User: How can a binder cover a helical surface where leucines and a tryptophan lie among lysines and glutamates, when burying the greasy groups risks stripping water from the charged ones? My target is a DUF465 domain-containing protein from Rhodanobacteraceae, and my design is a 71-residue minibinder.

Target: MFEEHEKDVESLMQSNSEFRALYYKHRELDSKVHDAEIGVLPIDDVTLHNLKKEKLWAKEKLLQMWAAQGSPPPAA

Starting binder: SSALSDLINLVKAEPKLSKDAVKSIKKIAKKNGASKKYIKELLEEIIDVLKGEDEKVAKFMEKALKEFLNN

In silico complex, binder last:
Amino acid sequence: MFEEHEKDVESLMQSNSEFRALYYKHRELDSKVHDAEIGVLPIDDVTLHNLKKEKLWAKEKLLQMWAAQGSPPPAA
Amino acid sequence: SSALSDLINLVKAEPKLSKDAVKSIKKIAKKNGASKKYIKELLEEIIDVLKGEDEKVAKFMEKALKEFLNN
């Protein structure tokens, strides 16, 4: 999600514990969704759908927290 | 409810609004300083959620995303 700004993300993760916790939660959700989609994690379709929704909501929250820090957002 | 949740419910009710929904997401994300790459990824994740809820709506959104990426 913020791969092209890895050092800026690390800086924010060090200074903001709420951002750090949510960042790791998003990574966990991303890994679970990936593992479920390739058949490694055996979960039903409803559970997978709910994980995808949680991942999306975490991404929205991370953007809000990123913007609120007054730093330039991750731009191309 | 979040802005993304409201938008998802809107396109599920009115799939023909998918182009307007993509424009709205771009506008909101750009206001928060998101890059075009980030907006594309966000729209792809929204479409992935929609595939689990209404595949016809997901297809309308995929078409709208393709048009957005080509402009």
């Amino acid at each position: 999600m913020f791969e092209e700004h890895e050092k800026d993300v690390e800086s924010l993760m060090q200074s903001n514990s709420e951002f750090r916790a949510l960042y790791y939660k998003h990574r966990e959700l991303d890994s679970k969704v990936h593992d479920a989609e390739i058949g490694v994690l055996p979960i039903d379709d409803v559970t997978l759908h709910n994980l995808k929704k949680e991942k999306l909501w975490a991404k929205e929250k991370l953007l809000q927290m990123w913007a609120a820090q007054g730093s330039p957002p991750p731009a191309a | 409810s979040s802005a993304l949740s409201d938008l998802i419910n809107l396109v599920k009710a009115e799939p023909k609004l998918s182009k307007d929904a993509v424009k709205s997401i771009k506008k909101i994300a750009k206001k928060n300083g998101a890059s075009k790459k980030y907006i594309k990824e966000l729209l792809e994740e929204i479409i992935d959620v929609l595939k689990g809820e209404d595949e016809k709506v997901a297809k309308f959104m995929e078409k709208a995303l393709k048009e957005f990426l080509n402009n």

Advisor: The starting design uses mainly its third helix, which mixes hydrophobic and acidic side chains, with help from the first. Every structure and effect on binding here comes from computation, not experiment. Each step is compared with the parent, the best design so far.

User: Does V49Q make the binder less effective?

Advisor: Yes, it is predicted to be far less effective. In the parent, V49 on helix 3 rests against target K52 and K53. The glutamine variant cannot be placed reliably on the target. Lysines have long hydrocarbon stems, which plausibly suit valine better than a polar amide.

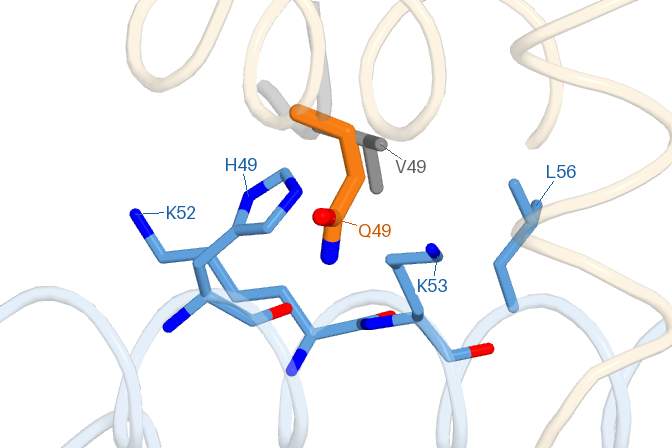
V49Q overlaid on the parent's pose, with the old side chain gray, the new one orange, and target H49, K52, K53 and L56 blue. Each close-up shows one of several predicted models, with close polar atoms joined by dashes; some don't hold up in repeat predictions, and the text doesn't count them.

User: Does Y38M tend to improve or spoil binding?

Advisor: It seems to do neither in the predictions, so the parent stays. Y38 on helix 3 touches target M1, K59 and L63 and hydrogen-bonds to the K59 backbone. Methionine lies against target F2 and E4 instead. Binder S35 and K37 gain contacts with E4, but binder E41 nears the similarly charged target E3, and binder E53 loses its salt bridge to target K53. Gains and losses may cancel.

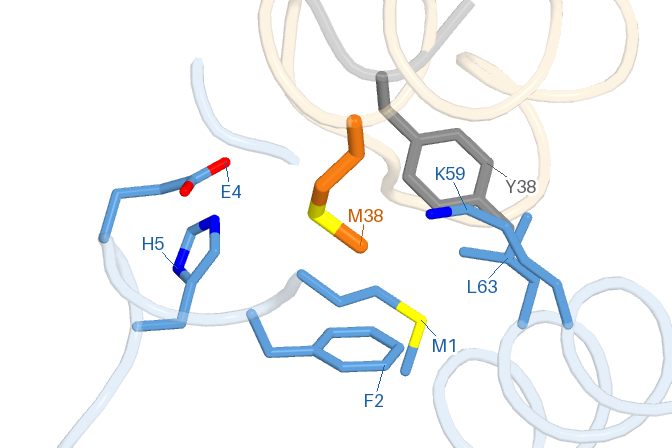
Y38M with target M1, F2, E4, K59 and L63.

User: Would you expect V49D to help the binder engage?

Advisor: No, it is expected to hinder engagement severely. Valine's packing against target K52 and K53 gives way to no dependable binding arrangement. An acid beside two lysines looks attractive, but this position probably meets their stems, where a carboxylate would be costly to bury.

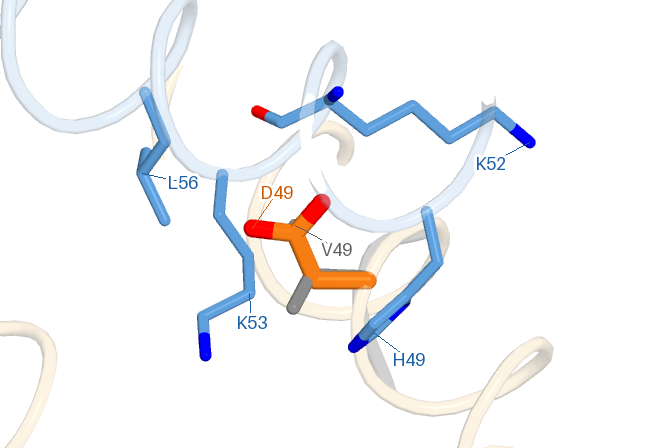
V49D overlaid on the parent's pose, with target H49, K52, K53 and L56.

User: Does E45W weaken binding?

Advisor: Yes, predicted binding is far weaker. E45 on helix 3 lies against target K59 and forms a salt bridge with it, whereas the variant has no convincing docked position. Losing the charge, adding a bulky ring, or both could be responsible.

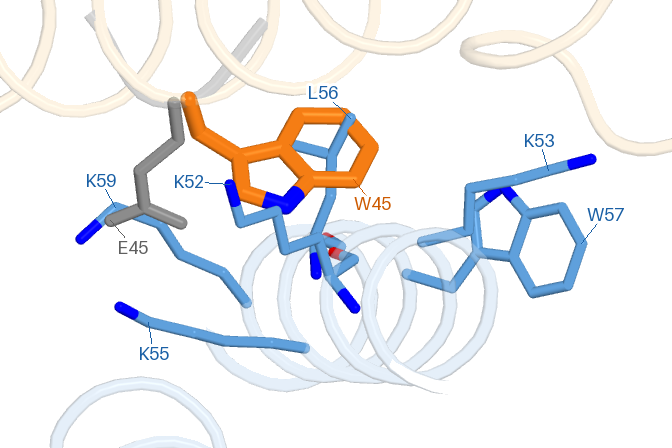
E45W overlaid on the parent's pose, with target K52, K55, L56 and K59.

User: Do Y38D and E45D together improve or spoil binding?

Advisor: They improve predicted binding, and this variant becomes the parent. D38 gives up tyrosine's contacts and only grazes target F2. D45 forms salt bridges with both target K55 and K59, where glutamate pairs only with K59. Binder V49 gains contact with target L56, while binder E53 loses its bridge to target K53. The double charge pairing may help, but neither substitution can be credited alone.

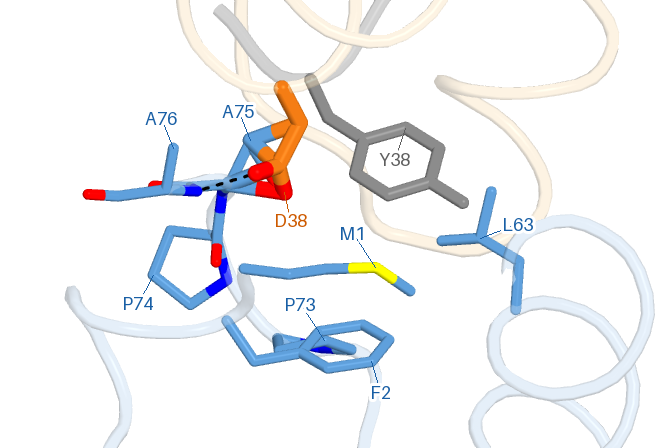
Y38D with target M1, F2, L63 and P73 through A76.

User: Should S2T help engagement?

Advisor: No, modelled engagement is about the same, and serine stays. In the binder's opening loop, either residue hydrogen-bonds to target E60, consistent with their shared hydroxyl. Threonine adds some packing against E60 without evident benefit.

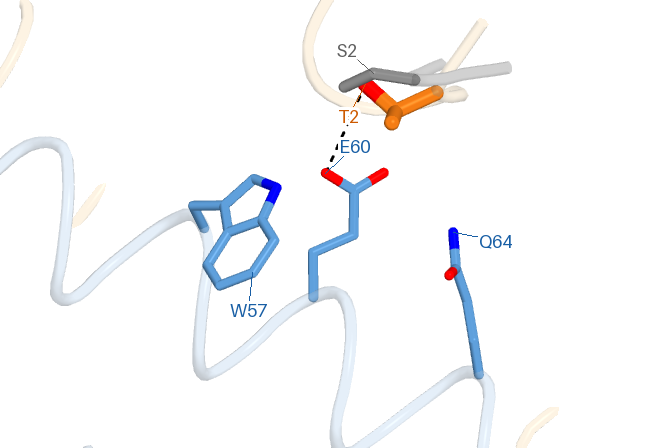
S2T with target W57, E60 and Q64.

User: Does V49Y render the binder less effective?

Advisor: No, it is predicted to be about equally effective, and the parent keeps valine. V49 touches target K52, K53 and L56, while tyrosine touches target H49, K53 and L56. Given the glutamine and aspartate results, this position seems to need nonpolar surface more than one exact shape.

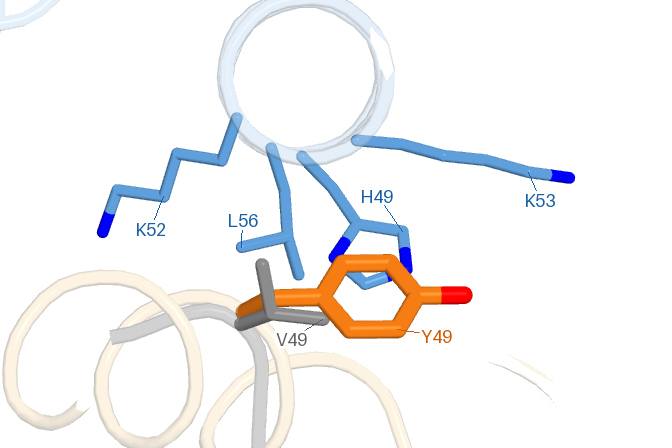
V49Y with target H49, K52, K53 and L56.

User: Is K37H likely to improve binding or spoil it?

Advisor: Neither, by the predictions, so it is not carried forward. K37 on the binder's helix 3 only brushes target E4, and histidine brushes E3 and E4. Binder S35 gains a hydrogen bond to E4, but position 37 seems too peripheral to matter much.

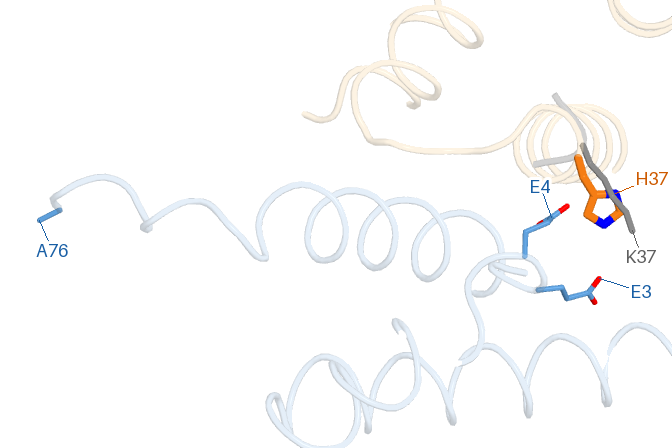
K37H with target E3, E4 and A76.

User: Would you expect A3N with D48R to help?

Advisor: No, the pair is expected to hinder binding greatly. In the parent, A3 on helix 1 hydrogen-bonds through its backbone to target E60, and D48 on helix 3 lies against target K52, near the acidic target E37. The variant yields no trustworthy pose. Arginine might relieve repulsion from E37 only to meet it from K52, though A3N could also be responsible.

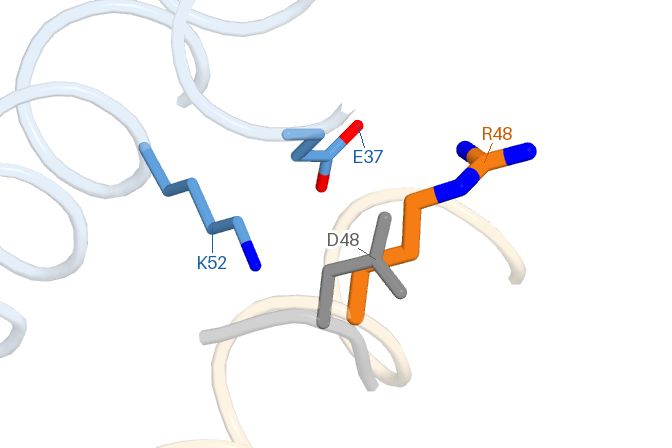
D48R with target E37 and K52.

User: Does L42N make the binder less effective?

Advisor: No, it is predicted to be more effective and becomes the parent. L42 on helix 3 packs against target K59, whereas asparagine hydrogen-bonds to it, and the binder shifts. Binder L4 gains target K59 and L63, and binder S5 hydrogen-bonds to target E60 in place of S2 and the L4 backbone. Binder N32 leaves target A67. A compact polar residue may suit the lysine's neighborhood, though the benefit could come from the wider rearrangement.

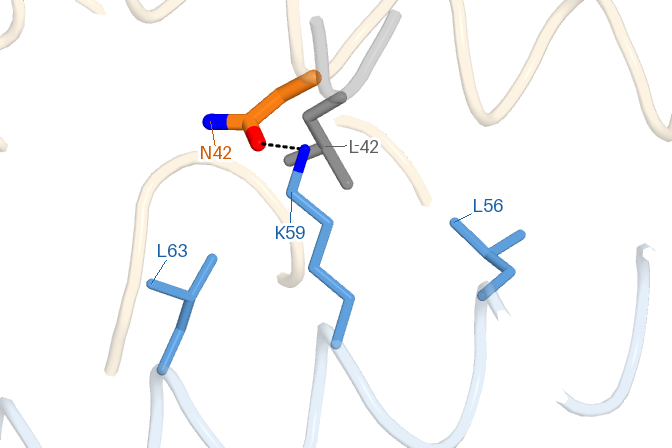
L42N with target L56, K59 and L63.

User: Does I8A tend to improve or spoil binding?

Advisor: It tends to spoil predicted binding, so isoleucine stays. I8 on helix 1 rests against target L56 and E60. Alanine makes no consistent contact, and binder S5 loses a hydrogen bond to target Q64. A methyl group is probably too short to help cover L56.

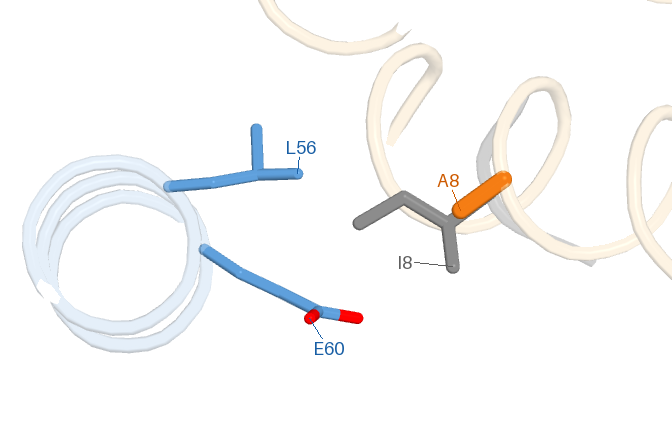
I8A with target L56 and E60.

User: Would I46W help the binder engage?

Advisor: No, modelled engagement is far poorer. I46 on helix 3 meets target L56 in a simple aliphatic contact, and with tryptophan no reliable complex emerges. Both side chains are hydrophobic, so size or shape is the likely problem.

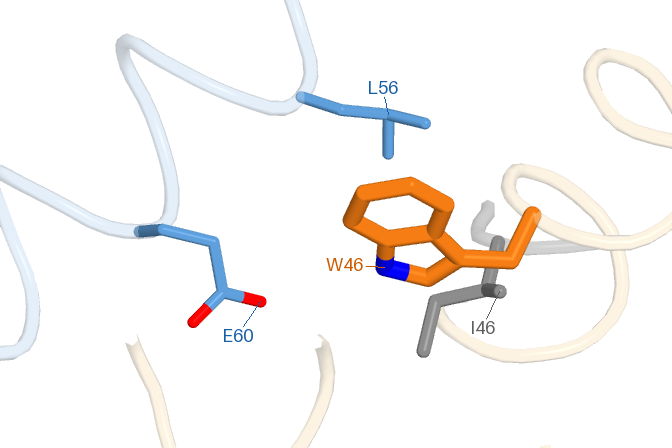
I46W with target L56 and E60.

User: Does N42W weaken binding?

Advisor: Yes, predicted binding falls sharply. Asparagine's hydrogen bond to target K59 is replaced by packing against K59, E60 and L63, and the binder moves. Binder S2 and the L4 backbone regain hydrogen bonds to target E60, and the N32 backbone bonds to target W66. However, L4 leaves K59 and L63, and binder S5 loses E60. The large ring finds contacts, but apparently forces a poorer overall fit.

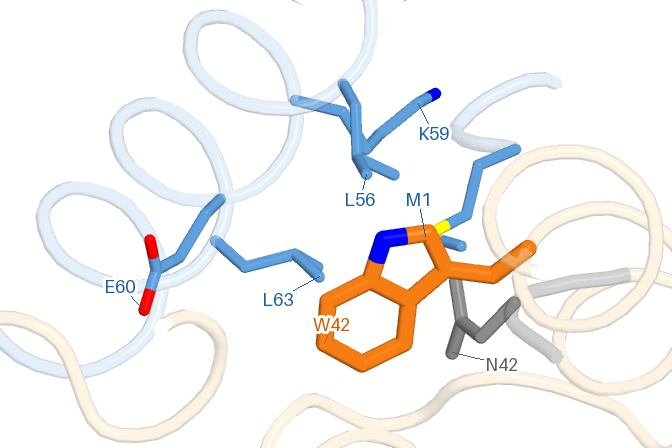
N42W with target M1, L56, K59, E60 and L63.

User: Does D45Q improve binding or spoil it?

Advisor: It is predicted to spoil it badly. The parent's D45 forms a salt bridge with target K59, and the variant's placement is uncertain. Glutamine can still hydrogen-bond, which suggests that polarity is no replacement for negative charge here.

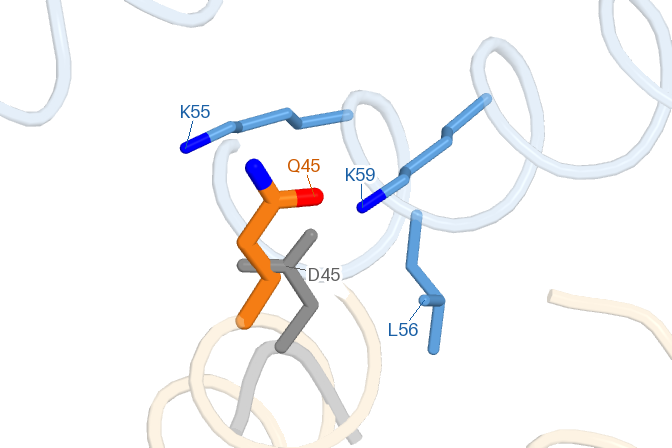
D45Q overlaid on the parent's pose, with target K55, L56 and K59.

User: Would you expect D45V to help?

Advisor: No, it is expected to hinder engagement greatly, so aspartate stays. Valine cannot form the bridge to target K59, and no settled pose appears. Tryptophan, glutamine and valine differ widely in size and polarity, so their shared lack of charge is the simplest explanation.

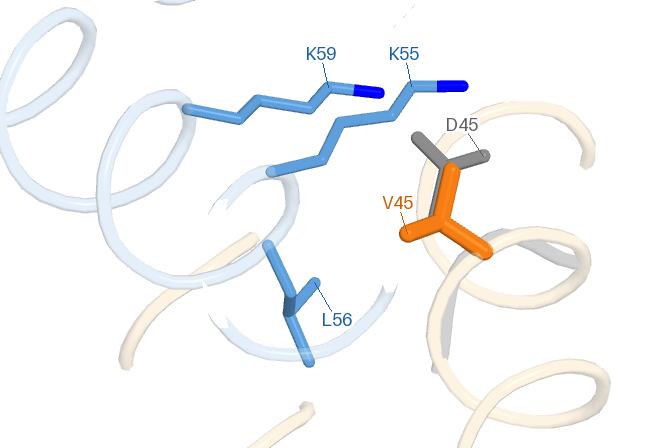
D45V overlaid on the parent's pose, with target K55, L56 and K59.

User: Does D38Y render the binder less effective?

Advisor: No, it is predicted to be more effective, and the substitution is kept. D38 has no lasting target contact, whereas tyrosine lies against target L56, K59, E60 and L63 and hydrogen-bonds to the L56 backbone. The binder shifts: its L4 trades packing against target K59, E60 and L63 for W57, and its A3 and L4 backbones bond to E60. The restored tyrosine sits differently than at the start, so its value probably depends on its neighbors.

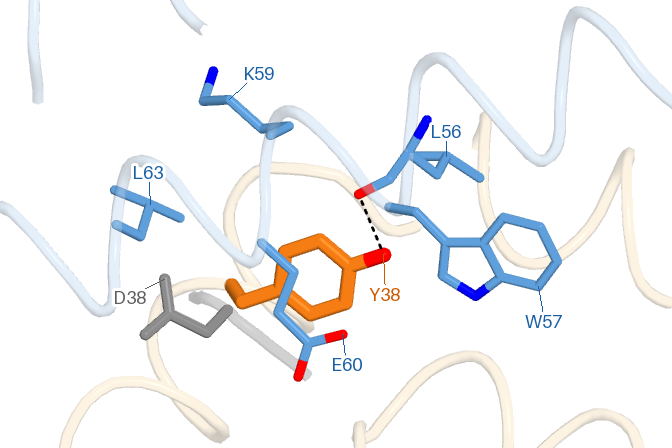
D38Y, with the previous binder overlaid on the new pose, beside target L56, W57, K59, E60 and L63.

User: Which design is best overall?

Advisor: The one from that step: SSALSDLINLVKAEPKLSKDAVKSIKKIAKKNGASKKYIKENLEDIIDVLKGEDEKVAKFMEKALKEFLNN

Its predicted binding is far better than the starting design's, and its interface is modelled with confidence. Because position 38 returns to tyrosine, it differs from the start only by L42N and E45D.

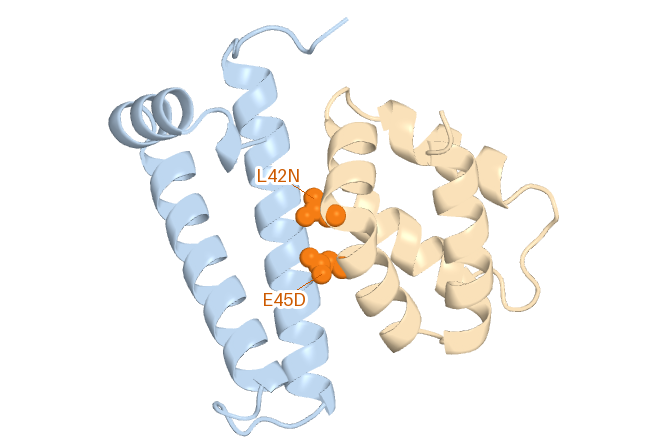
The final complex, with the target pale blue, the binder pale orange, and the L42N and E45D side chains as orange spheres.

User: What does this target want from a binder?

Advisor: The predictions favor snug packing around target L56, bordered by acids that meet the lysines. Binder L4, Y38, N42, D45, I46 and V49 all touch L56 in the final pose. Position 38 favors tyrosine in this setting, offering both a ring and a hydrogen bond. Position 42 favors compact asparagine over leucine or tryptophan, although its earlier hydrogen bond to target K59 does not persist. Position 46 suits a moderate aliphatic side chain, position 49 the nonpolar surface of valine or tyrosine, and position 8 the reach of isoleucine, which now touches target K53.

Along the border, the predictions favor an acid at binder position 45, which now pairs with target K55. Binder D48 and E53 form salt bridges with target K52 and K53 respectively, though neither is tested alone. The substitutions tried at binder positions 2 and 37 change little. The predictions disfavor removing the charge at 45, putting an amide or acid at 49, trimming 8 to alanine, and crowding 42 or 46 with tryptophan.